# Substitutions in a nanobody designed against a WG repeat-containing protein

Target, a WG repeat-containing protein from Gammaproteobacteria: MKIAIFTLLLLSSFSIRANETCAYFAKETIQNKFPEWQSYDNCATYKGRILNVLPNHLSKVAFDVSGLAPFWASGHYFYLKEDGNFLSVIPFDNGADTFREGLVRSVINSKIAYFNQELQMVIPPKYDWGWPFYNGRALVCTGCKISEPDDDGHKPVKGGVWGYINKSGKEVVTVKFNQTEVPD

Starting nanobody, numbered sequentially along the chain: QVQLQESGGGLVQAGGSLRLSCAASGRTFSLLQMGWFRQAPGKEREFVAAVDLLEDITYYADSVKGRFTISRDNAKNTVFLQMNSLKPEDTAVYYCAGNNAYGNPYLARSFSYWGKGTQVTVSS

Co-folded model of the target and the binder:
Amino acid sequence: MKIAIFTLLLLSSFSIRANETCAYFAKETIQNKFPEWQSYDNCATYKGRILNVLPNHLSKVAFDVSGLAPFWASGHYFYLKEDGNFLSVIPFDNGADTFREGLVRSVINSKIAYFNQELQMVIPPKYDWGWPFYNGRALVCTGCKISEPDDDGHKPVKGGVWGYINKSGKEVVTVKFNQTEVPD
Amino acid sequence: QVQLQESGGGLVQAGGSLRLSCAASGRTFSLLQMGWFRQAPGKEREFVAAVDLLEDITYYADSVKGRFTISRDNAKNTVFLQMNSLKPEDTAVYYCAGNNAYGNPYLARSFSYWGKGTQVTVSS
């Protein structure tokens, strides 16, 4: 009579985070004069709000004259600095949000905040949504929601009350108007 | 232009407690991360604890988890390190660090601002 000892293996919730896929523009080389946005396996982790890029990938990233590069890892878009500093940014127009009038958008505690090209916060998180700056102002809202995608795949922002802020975050049109009624 | 000033260091017996404070002054609005590092004689500066100031997310070195607690007051200009169950190997100069961008808080090079340090000595 053979007794099969079933050893119950407690699968520890030990998440050994292997490095994951990332994407970036690589530096121009003699062999590749026009590098494209490309994915790389075994490249980076984004765990606990910490972006960690393997040194062999970080050294290949093409940084612009401000020392910035767009970067993608773990379903998130970032701007990455040469020193390893980073900012998670919203996706916009098929990529990382772009700087408009020197400011880019991030989501902190489910609110929109605006950061400069040094990745320093200029406008702290206050509004549920905020559009890019145009002519010194950004359209912002409270109590608004990102809707389900429409027929074009866009996610309209609806509801709540709206106004304008300037580049220092001061309301130049008070956030109290229905979306279609915001004064110019 | 952020200045950091540590306080609360001193001599304590093993098993004892200390509370370190770090007061930030200057343009503190832009601070996004603060932390504590320590350096024992003949050793490299090592990470102890950090906090993401807007999200209240905390990070700890494995060697201090469960014994040390990082916190901050409501004014957001001061962070604390409560150190309990102190051991002789906790003896070091403790440095407060700050950054006005997001970096990897486990790495000293992520931090732009540093205090001058406060000595903690744990006697057996």
């Amino acid at each position: 009579m053979k007794i099969a000892i079933f050893t119950l293996l407690l699968l520890s919730s030990f998440s050994i985070r292997a490095n994951e896929t990332c994407a970036y523009f690589a530096k121009e080389t003699i062999q590749n004069k026009f590098p494209e946005w490309q994915s790389y396996d075994n490249c980076a982790t984004y765990k606990g709000r910490i972006l960690n890029v393997l040194p062999n990938h970080l050294s290949k990233v093409a940084f612009d004259v401000s020392g910035l590069a767009p970067f993608w890892a773990s379903g998130h878009y970032f701007y990455l600095k040469e020193d390893g500093n980073f900012l998670s940014v919203i996706p916009f127009d098929n990529g990382a949000d772009t700087f408009r009038e020197g400011l880019v958008r991030s989501v902190i505690n489910s609110k929109i905040a605006y950061f400069n090209q040094e990745l320093q916060m200029v406008i702290p998180p206050k509004y549920d949504w905020g559009w890019p700056f145009y002519n010194g102002r950004a359209l912002v809202c409270t109590g608004c929601k990102i809707s389900e995608p429409d027929d074009d795949g866009h996610k309209p922002v609806k509801g709540g009350v709206w106004g304008y802020i300037n580049k220092s975050g001061k309301e130049v049109v008070t956030v109290k108007f229905n979306q279609t009624e915001v004064p110019d | 232009q952020v200045q950091l000033q540590e306080s609360g260091g001193g001599l304590v017996q093993a098993g004892g407690s200390l509370r370190l404070s770090c007061a930030a002054s200057g343009r503190t609005f832009s601070l996004l991360q603060m932390g504590w590092f320590r350096q024992a004689p003949g050793k490299e500066r090592e990470f102890v604890a950090a906090v993401d100031l807007l999200e209240d997310i905390t990070y700890y070195a494995d060697s201090v988890k469960g014994r040390f607690t990082i916190s901050r007051d409501n004014a957001k200009n001061t962070v604390f390190l409560q150190m309990n169950s102190l051991k002789p190997e906790d003896t070091a100069v403790y440095y407060c660090a700050g950054n006005n961008a997001y970096g990897n808080p486990y790495l000293a090079r992520s931090f732009s601002y540093w205090g001058k340090g406060t000595q903690v000595t744990v006697s057996s």

All structures and outcomes reported here were computed with a structural model and, although plausible, have not been verified by measurement.

## Y102G

The Y102G mutant was a far poorer predicted binder than the starting design. In CDR3, Y102 had formed a backbone-to-backbone hydrogen bond with target F86 and packed against the strand residues F86, L87 and F115. With glycine, the model could not place the nanobody reliably. Removing the ring and loosening the backbone probably cost the loop an anchor.

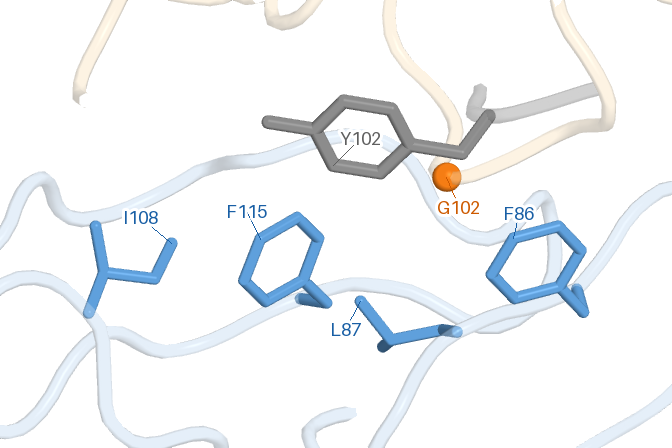
Y102G beside target F86, L87, I108 and F115, with the old side chain in gray, the new in orange and target residues in blue. Here and below, any dashes link polar atoms that lie close in one sampled model; the discussion ignores those that don't recur across predictions.

## F29S

The predicted effect of F29S was positive, and this mutant became the current lead. The CDR1 phenylalanine had rested on target V122 and P124, whereas serine only grazed M121. Elsewhere, binder N104 gained a hydrogen bond to target N52, and binder L54 lost contact with target P125. The ring was evidently dispensable, and its removal may have let the other loops settle differently.

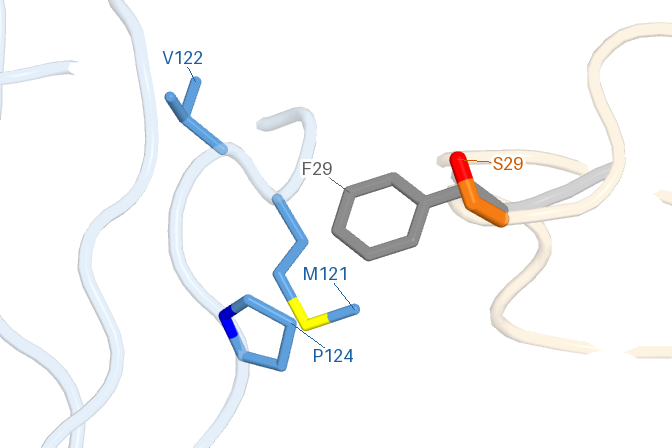
F29S near target M121, V122 and P124.

## L54F/A108P

L54F/A108P was predicted to bind more tightly and replaced the current lead. In CDR2, L54 had packed on target I108 and M121, with a backbone hydrogen bond to N109. Phenylalanine lost that bond but kept the packing and extended it to P125, while binder E55 came to rest against target N109. A larger ring plausibly suited this nonpolar patch. Binder position 108, in CDR3, had no persistent target contact as either residue, but proline could have stiffened the loop, so neither substitution could be credited alone.

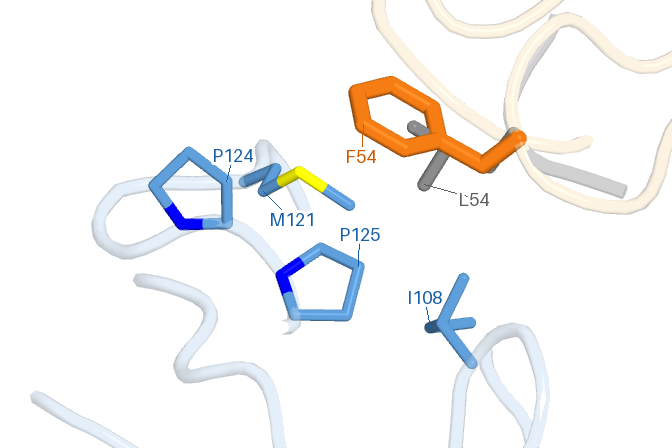
L54F among target I108, M121, P124 and P125.

## L32F/N104L

L32F/N104L underperformed the current lead in silico by a wide margin. In CDR1, F32 added target I108 to the M121 contact made by leucine. In CDR3, N104 had packed on target I50 and hydrogen-bonded to N52; leucine instead lay against G84 and F86, with a backbone hydrogen bond to N85. The whole nanobody shifted, giving binder N100 a backbone bond to target M121 but breaking that between binder Y102 and target F86. The new contacts apparently did not compensate, although either substitution could have caused the displacement.

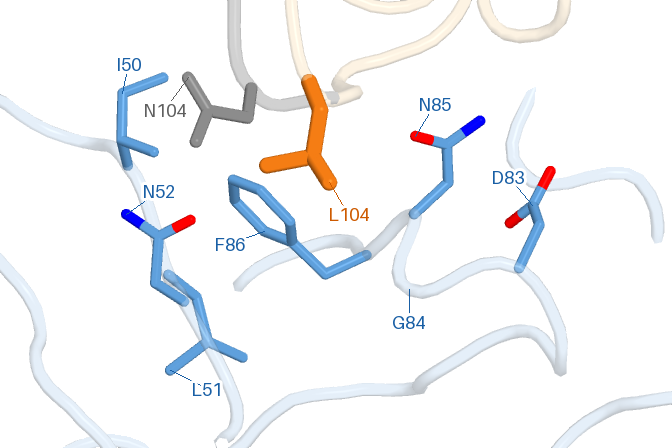
N104L with target I50, N52, G84, N85 and F86.

## F54Y/N104F

F54Y/N104F was expected to be a weaker binder than the current lead. Y54 covered the same target residues as phenylalanine, I108, M121 and P125, with no hydrogen bond evident for its hydroxyl. F104 packed on target L8, I50 and N52 but could not reproduce the asparagine's hydrogen bond, and binder Y106 lost contact with target I50. Either an unsatisfied hydroxyl or the missing polar interaction could have been responsible.

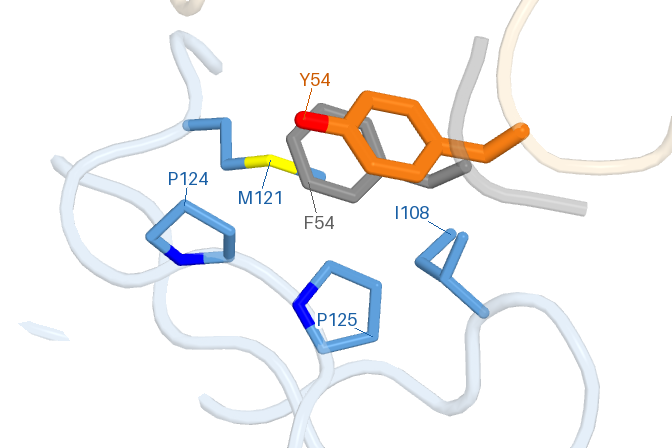
F54Y against target I108, M121, P124 and P125.

## F54W/Y102M

For F54W/Y102M, the predicted effect was strongly negative. Tryptophan retained the contacts of F54 and also reached target P124. M102 preserved the backbone bond and packing with target F86 but lost L87, I108 and F115, all touched by tyrosine in the current lead. Together with Y102G, this suggested that the aromatic side chain mattered beyond the backbone pairing, although a penalty from tryptophan could not be excluded.

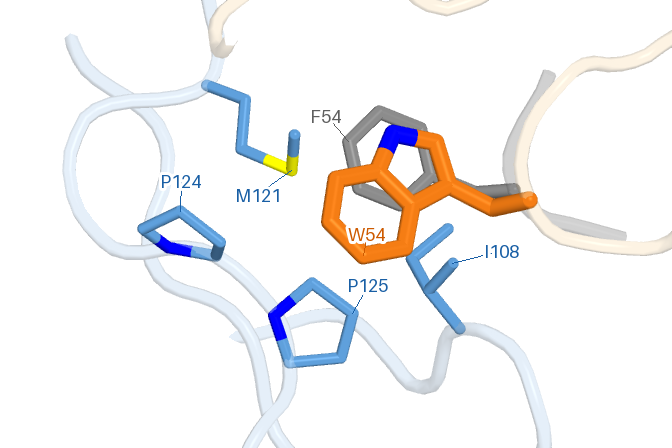
F54W alongside target I108, M121, P124 and P125.

## A101E

A101E left predicted binding essentially unchanged and was not carried forward. This CDR3 alanine had only brushed target N85, E118 and L119. Glutamate formed a salt bridge with K81 and a hydrogen bond with N85, but also approached the negatively charged D83. Repulsion and the cost of shedding water may have cancelled the gains.

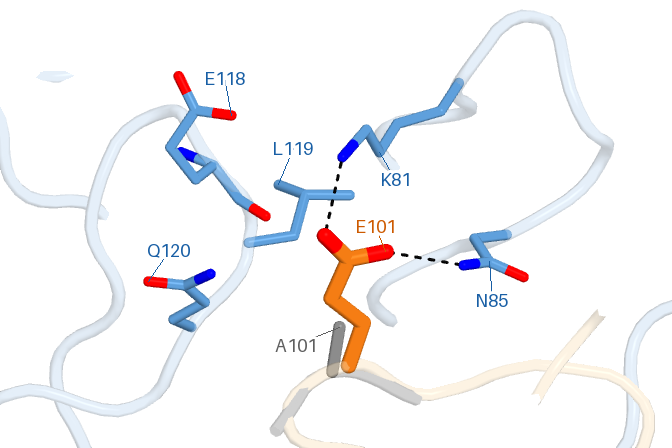
A101E near target K81, N85, E118 and L119.

## P105Y

P105Y was predicted to bind much more weakly than the current lead. Both proline and tyrosine packed on target I50 from CDR3, but in the mutant binder Y102 no longer touched target F115. The bulky ring may have displaced the loop enough to unseat this nearby anchor.

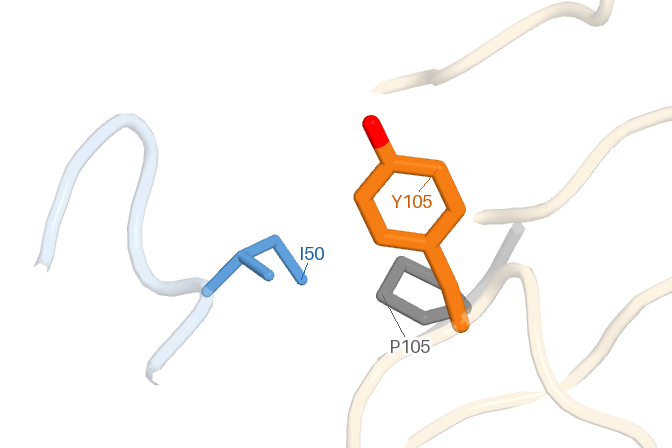
P105Y beside target I50.

## I57F

The I57F mutant underperformed in silico. In CDR2, isoleucine had packed on the target loop residue R49, and phenylalanine contacted both R49 and G48. Binder Y102 also reached that arginine, but binder E55 stopped packing against it and binder N104 came away from target I50. Although aromatic rings often stack well on arginine, this one seemed to disturb its neighbours.

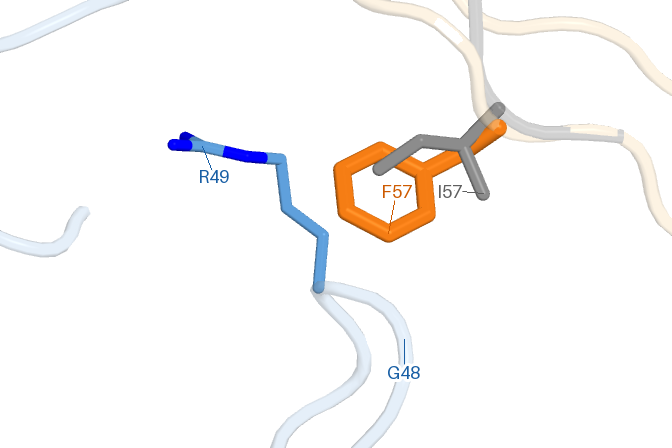
I57F next to target G48 and R49.

## Y59W/Y106Q

Y59W/Y106Q was a poorer predicted binder than the current lead. In CDR2, tryptophan reproduced the tyrosine's hydrogen bond to the backbone of target G48 and its packing on I50. In CDR3, Q106 scarcely reached I50, on which Y106 had rested. Packing also lapsed between binder E55 and target R49, and between binder Y102 and target F86. Reduced nonpolar cover of I50 was a plausible cause, but so was the added bulk of tryptophan.

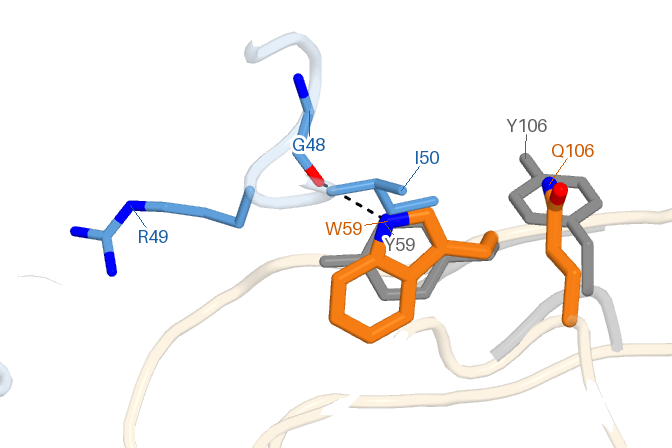
Y59W/Y106Q around target G48, R49 and I50.

## D52E/D56G

The predicted effect of D52E/D56G was negative. Both positions lay in CDR2, where D52 had only skimmed target R49 and D56 had made no lasting contact; neither replacement engaged the target steadily. Between them, however, binder E55 lost its packing on target R49 and N109 and its hydrogen bond to the N109 backbone. One or both aspartates may therefore have helped to shape the loop that presented E55.

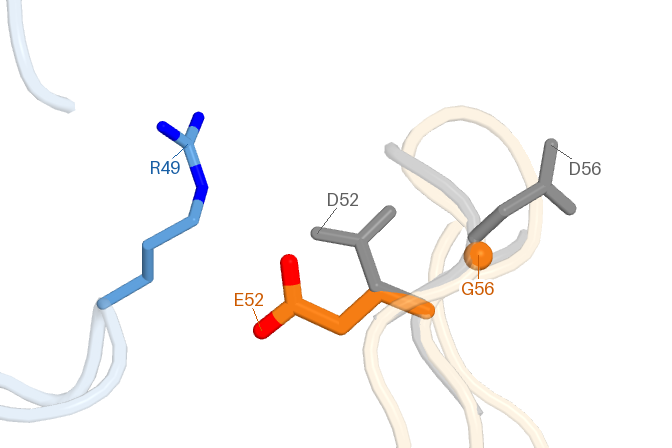
D52E/D56G near target R49.

## E55N/G103W

E55N/G103W was expected to be a much weaker binder. E55 had formed a salt bridge with target R49, hydrogen-bonded to the N109 backbone and packed on R49, I108 and N109; the shorter, neutral asparagine kept only the N109 packing. In CDR3, G103 had barely met the target, whereas tryptophan spread over K81, N85, F86 and L119 and hydrogen-bonded to the F86 backbone. Meanwhile, binder Y102 lost its backbone bond and packing with target F86, and binder Y59 its bond to target G48. The added surface apparently could not replace these interactions, though the separate cost of each substitution remained unknown.

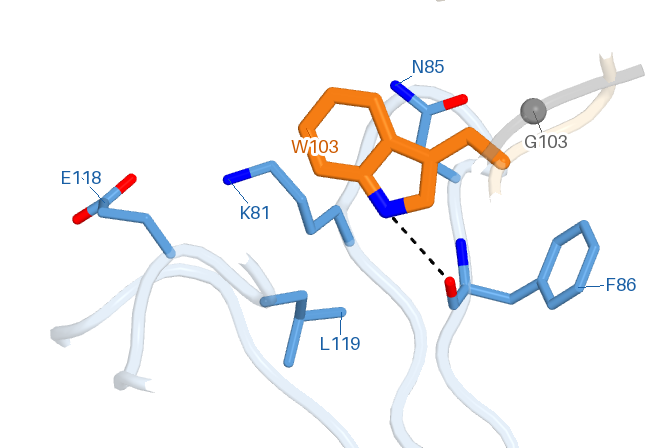
G103W with target K81, N85, F86, E118 and L119.

## L32Q

L32Q underperformed the current lead severely in silico. Leucine had packed on target M121, whereas glutamine left it and lay against F115. A polar amide was probably a poor match for these hydrophobic side chains, which could not replace its hydrogen bonds to water.

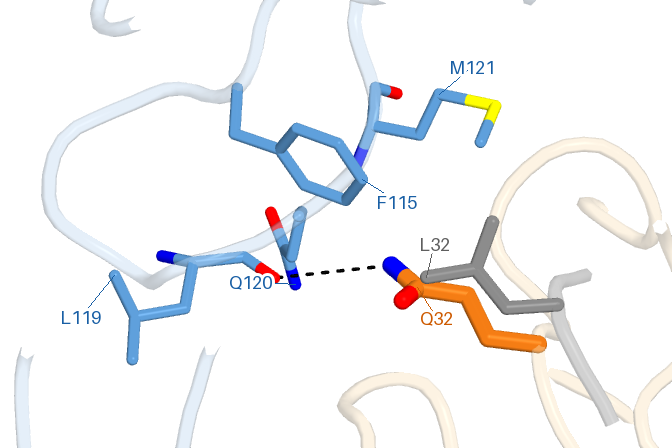
L32Q among target F115, L119, Q120 and M121.

## Y102D/Y106F

Y102D/Y106F was predicted to bind far more weakly. Aspartate formed a salt bridge with target R49 and still touched L87, but gave up the tyrosine's backbone bond with F86 and its packing on F86, I108 and F115. The nanobody shifted on the target, although F106 stayed on target I50 as tyrosine had. Placing a small, charged residue at a hydrophobic site was the likelier cause.

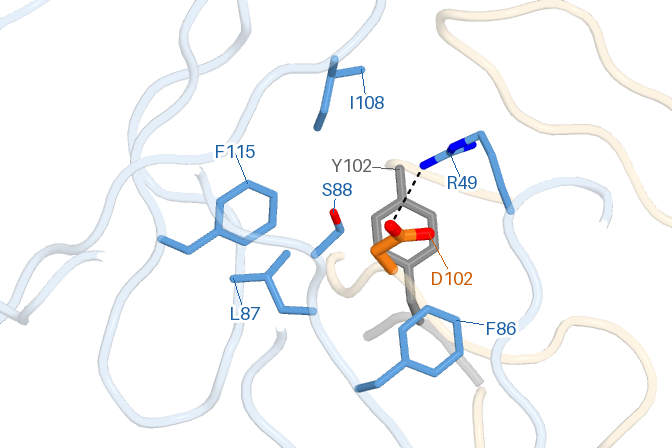
Y102D with target R49, F86, L87, I108 and F115.

## Y106F

Y106F alone performed about as well in silico as the current lead, which was retained. Either ring packed on target I50, so the hydroxyl appeared unnecessary. This result also pointed to Y102D as the source of the preceding loss.

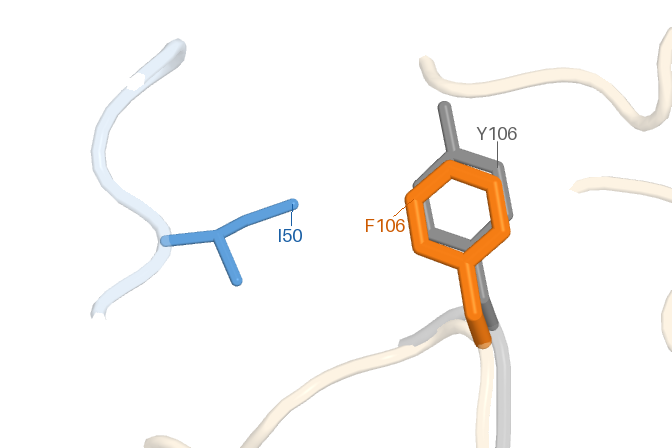
Y106F against target I50.

## P105V

P105V was a better predicted binder and became the current lead. Valine packed on target I50 just as proline had, so the contacts did not explain the gain. Given the result with tyrosine, a compact hydrophobic side chain seemed to fit best, and valine may also have relaxed a backbone constraint.

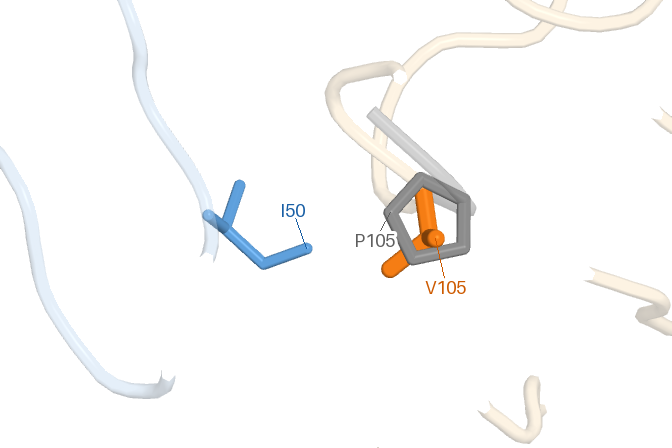
P105V beside target I50.

## L32E

The predicted effect of L32E was large and negative. Glutamate exchanged the leucine's packing on target M121 for a hydrogen bond to that residue's backbone. As with glutamine, a polar group seemed unable to replace the hydrophobic contact, and partly burying a charge may have added to the cost.

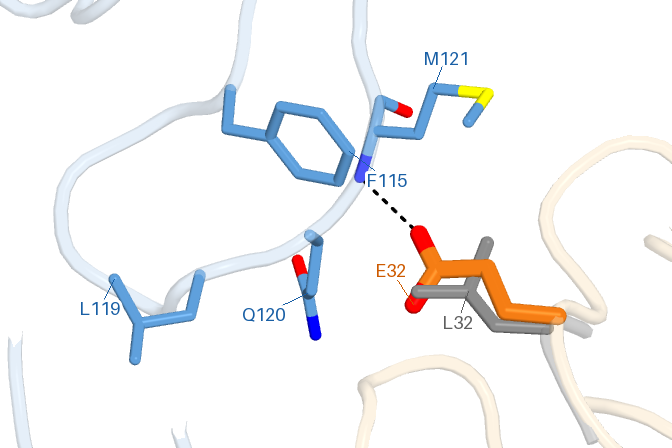
L32E near target F115, L119, Q120 and M121.

## What the predictions favored

The best design carried F29S/L54F/P105V/A108P. It was a far better predicted binder than the starting nanobody, and its interface was modelled with confidence.

Final sequence: QVQLQESGGGLVQAGGSLRLSCAASGRTSSLLQMGWFRQAPGKEREFVAAVDLFEDITYYADSVKGRFTISRDNAKNTVFLQMNSLKPEDTAVYYCAGNNAYGNVYLPRSFSYWGKGTQVTVSS

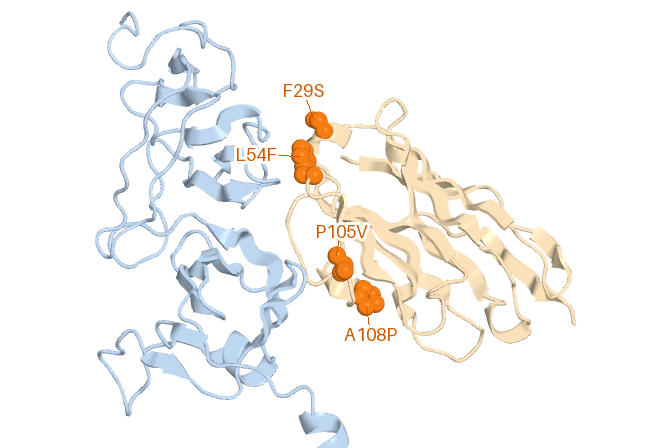
The final complex, with the target in pale blue, the nanobody in pale orange and side chains that differ from the start as orange spheres.

The predictions favored closely fitted hydrophobic side chains across the target's nonpolar surface. Binder Y102 supplied an aromatic ring for target F86, L87, I108 and F115, together with backbone pairing to F86. Beside it, leucine at binder position 32 suited target M121, and the best design placed F54 over target I108, M121 and P125. Target I50 was best served by a compact valine at binder position 105, with tyrosine or phenylalanine acceptable at 106. At binder position 29, serine was preferred to phenylalanine.

The favored designs also preserved specific polar interactions: binder E55 with target R49 and the N109 backbone, binder Y59 with the target G48 backbone, and binder N104 with target N52. The evidence for these, and for keeping binder D52 and D56, came mainly from paired substitutions and was less certain.

The predictions argued against polar residues at binder position 32, loss of the ring at 102, and bulky aromatics at 57 or 105. Extra contacts or a new salt bridge were not enough to improve predicted binding, particularly when they came at the expense of the Y102 anchor.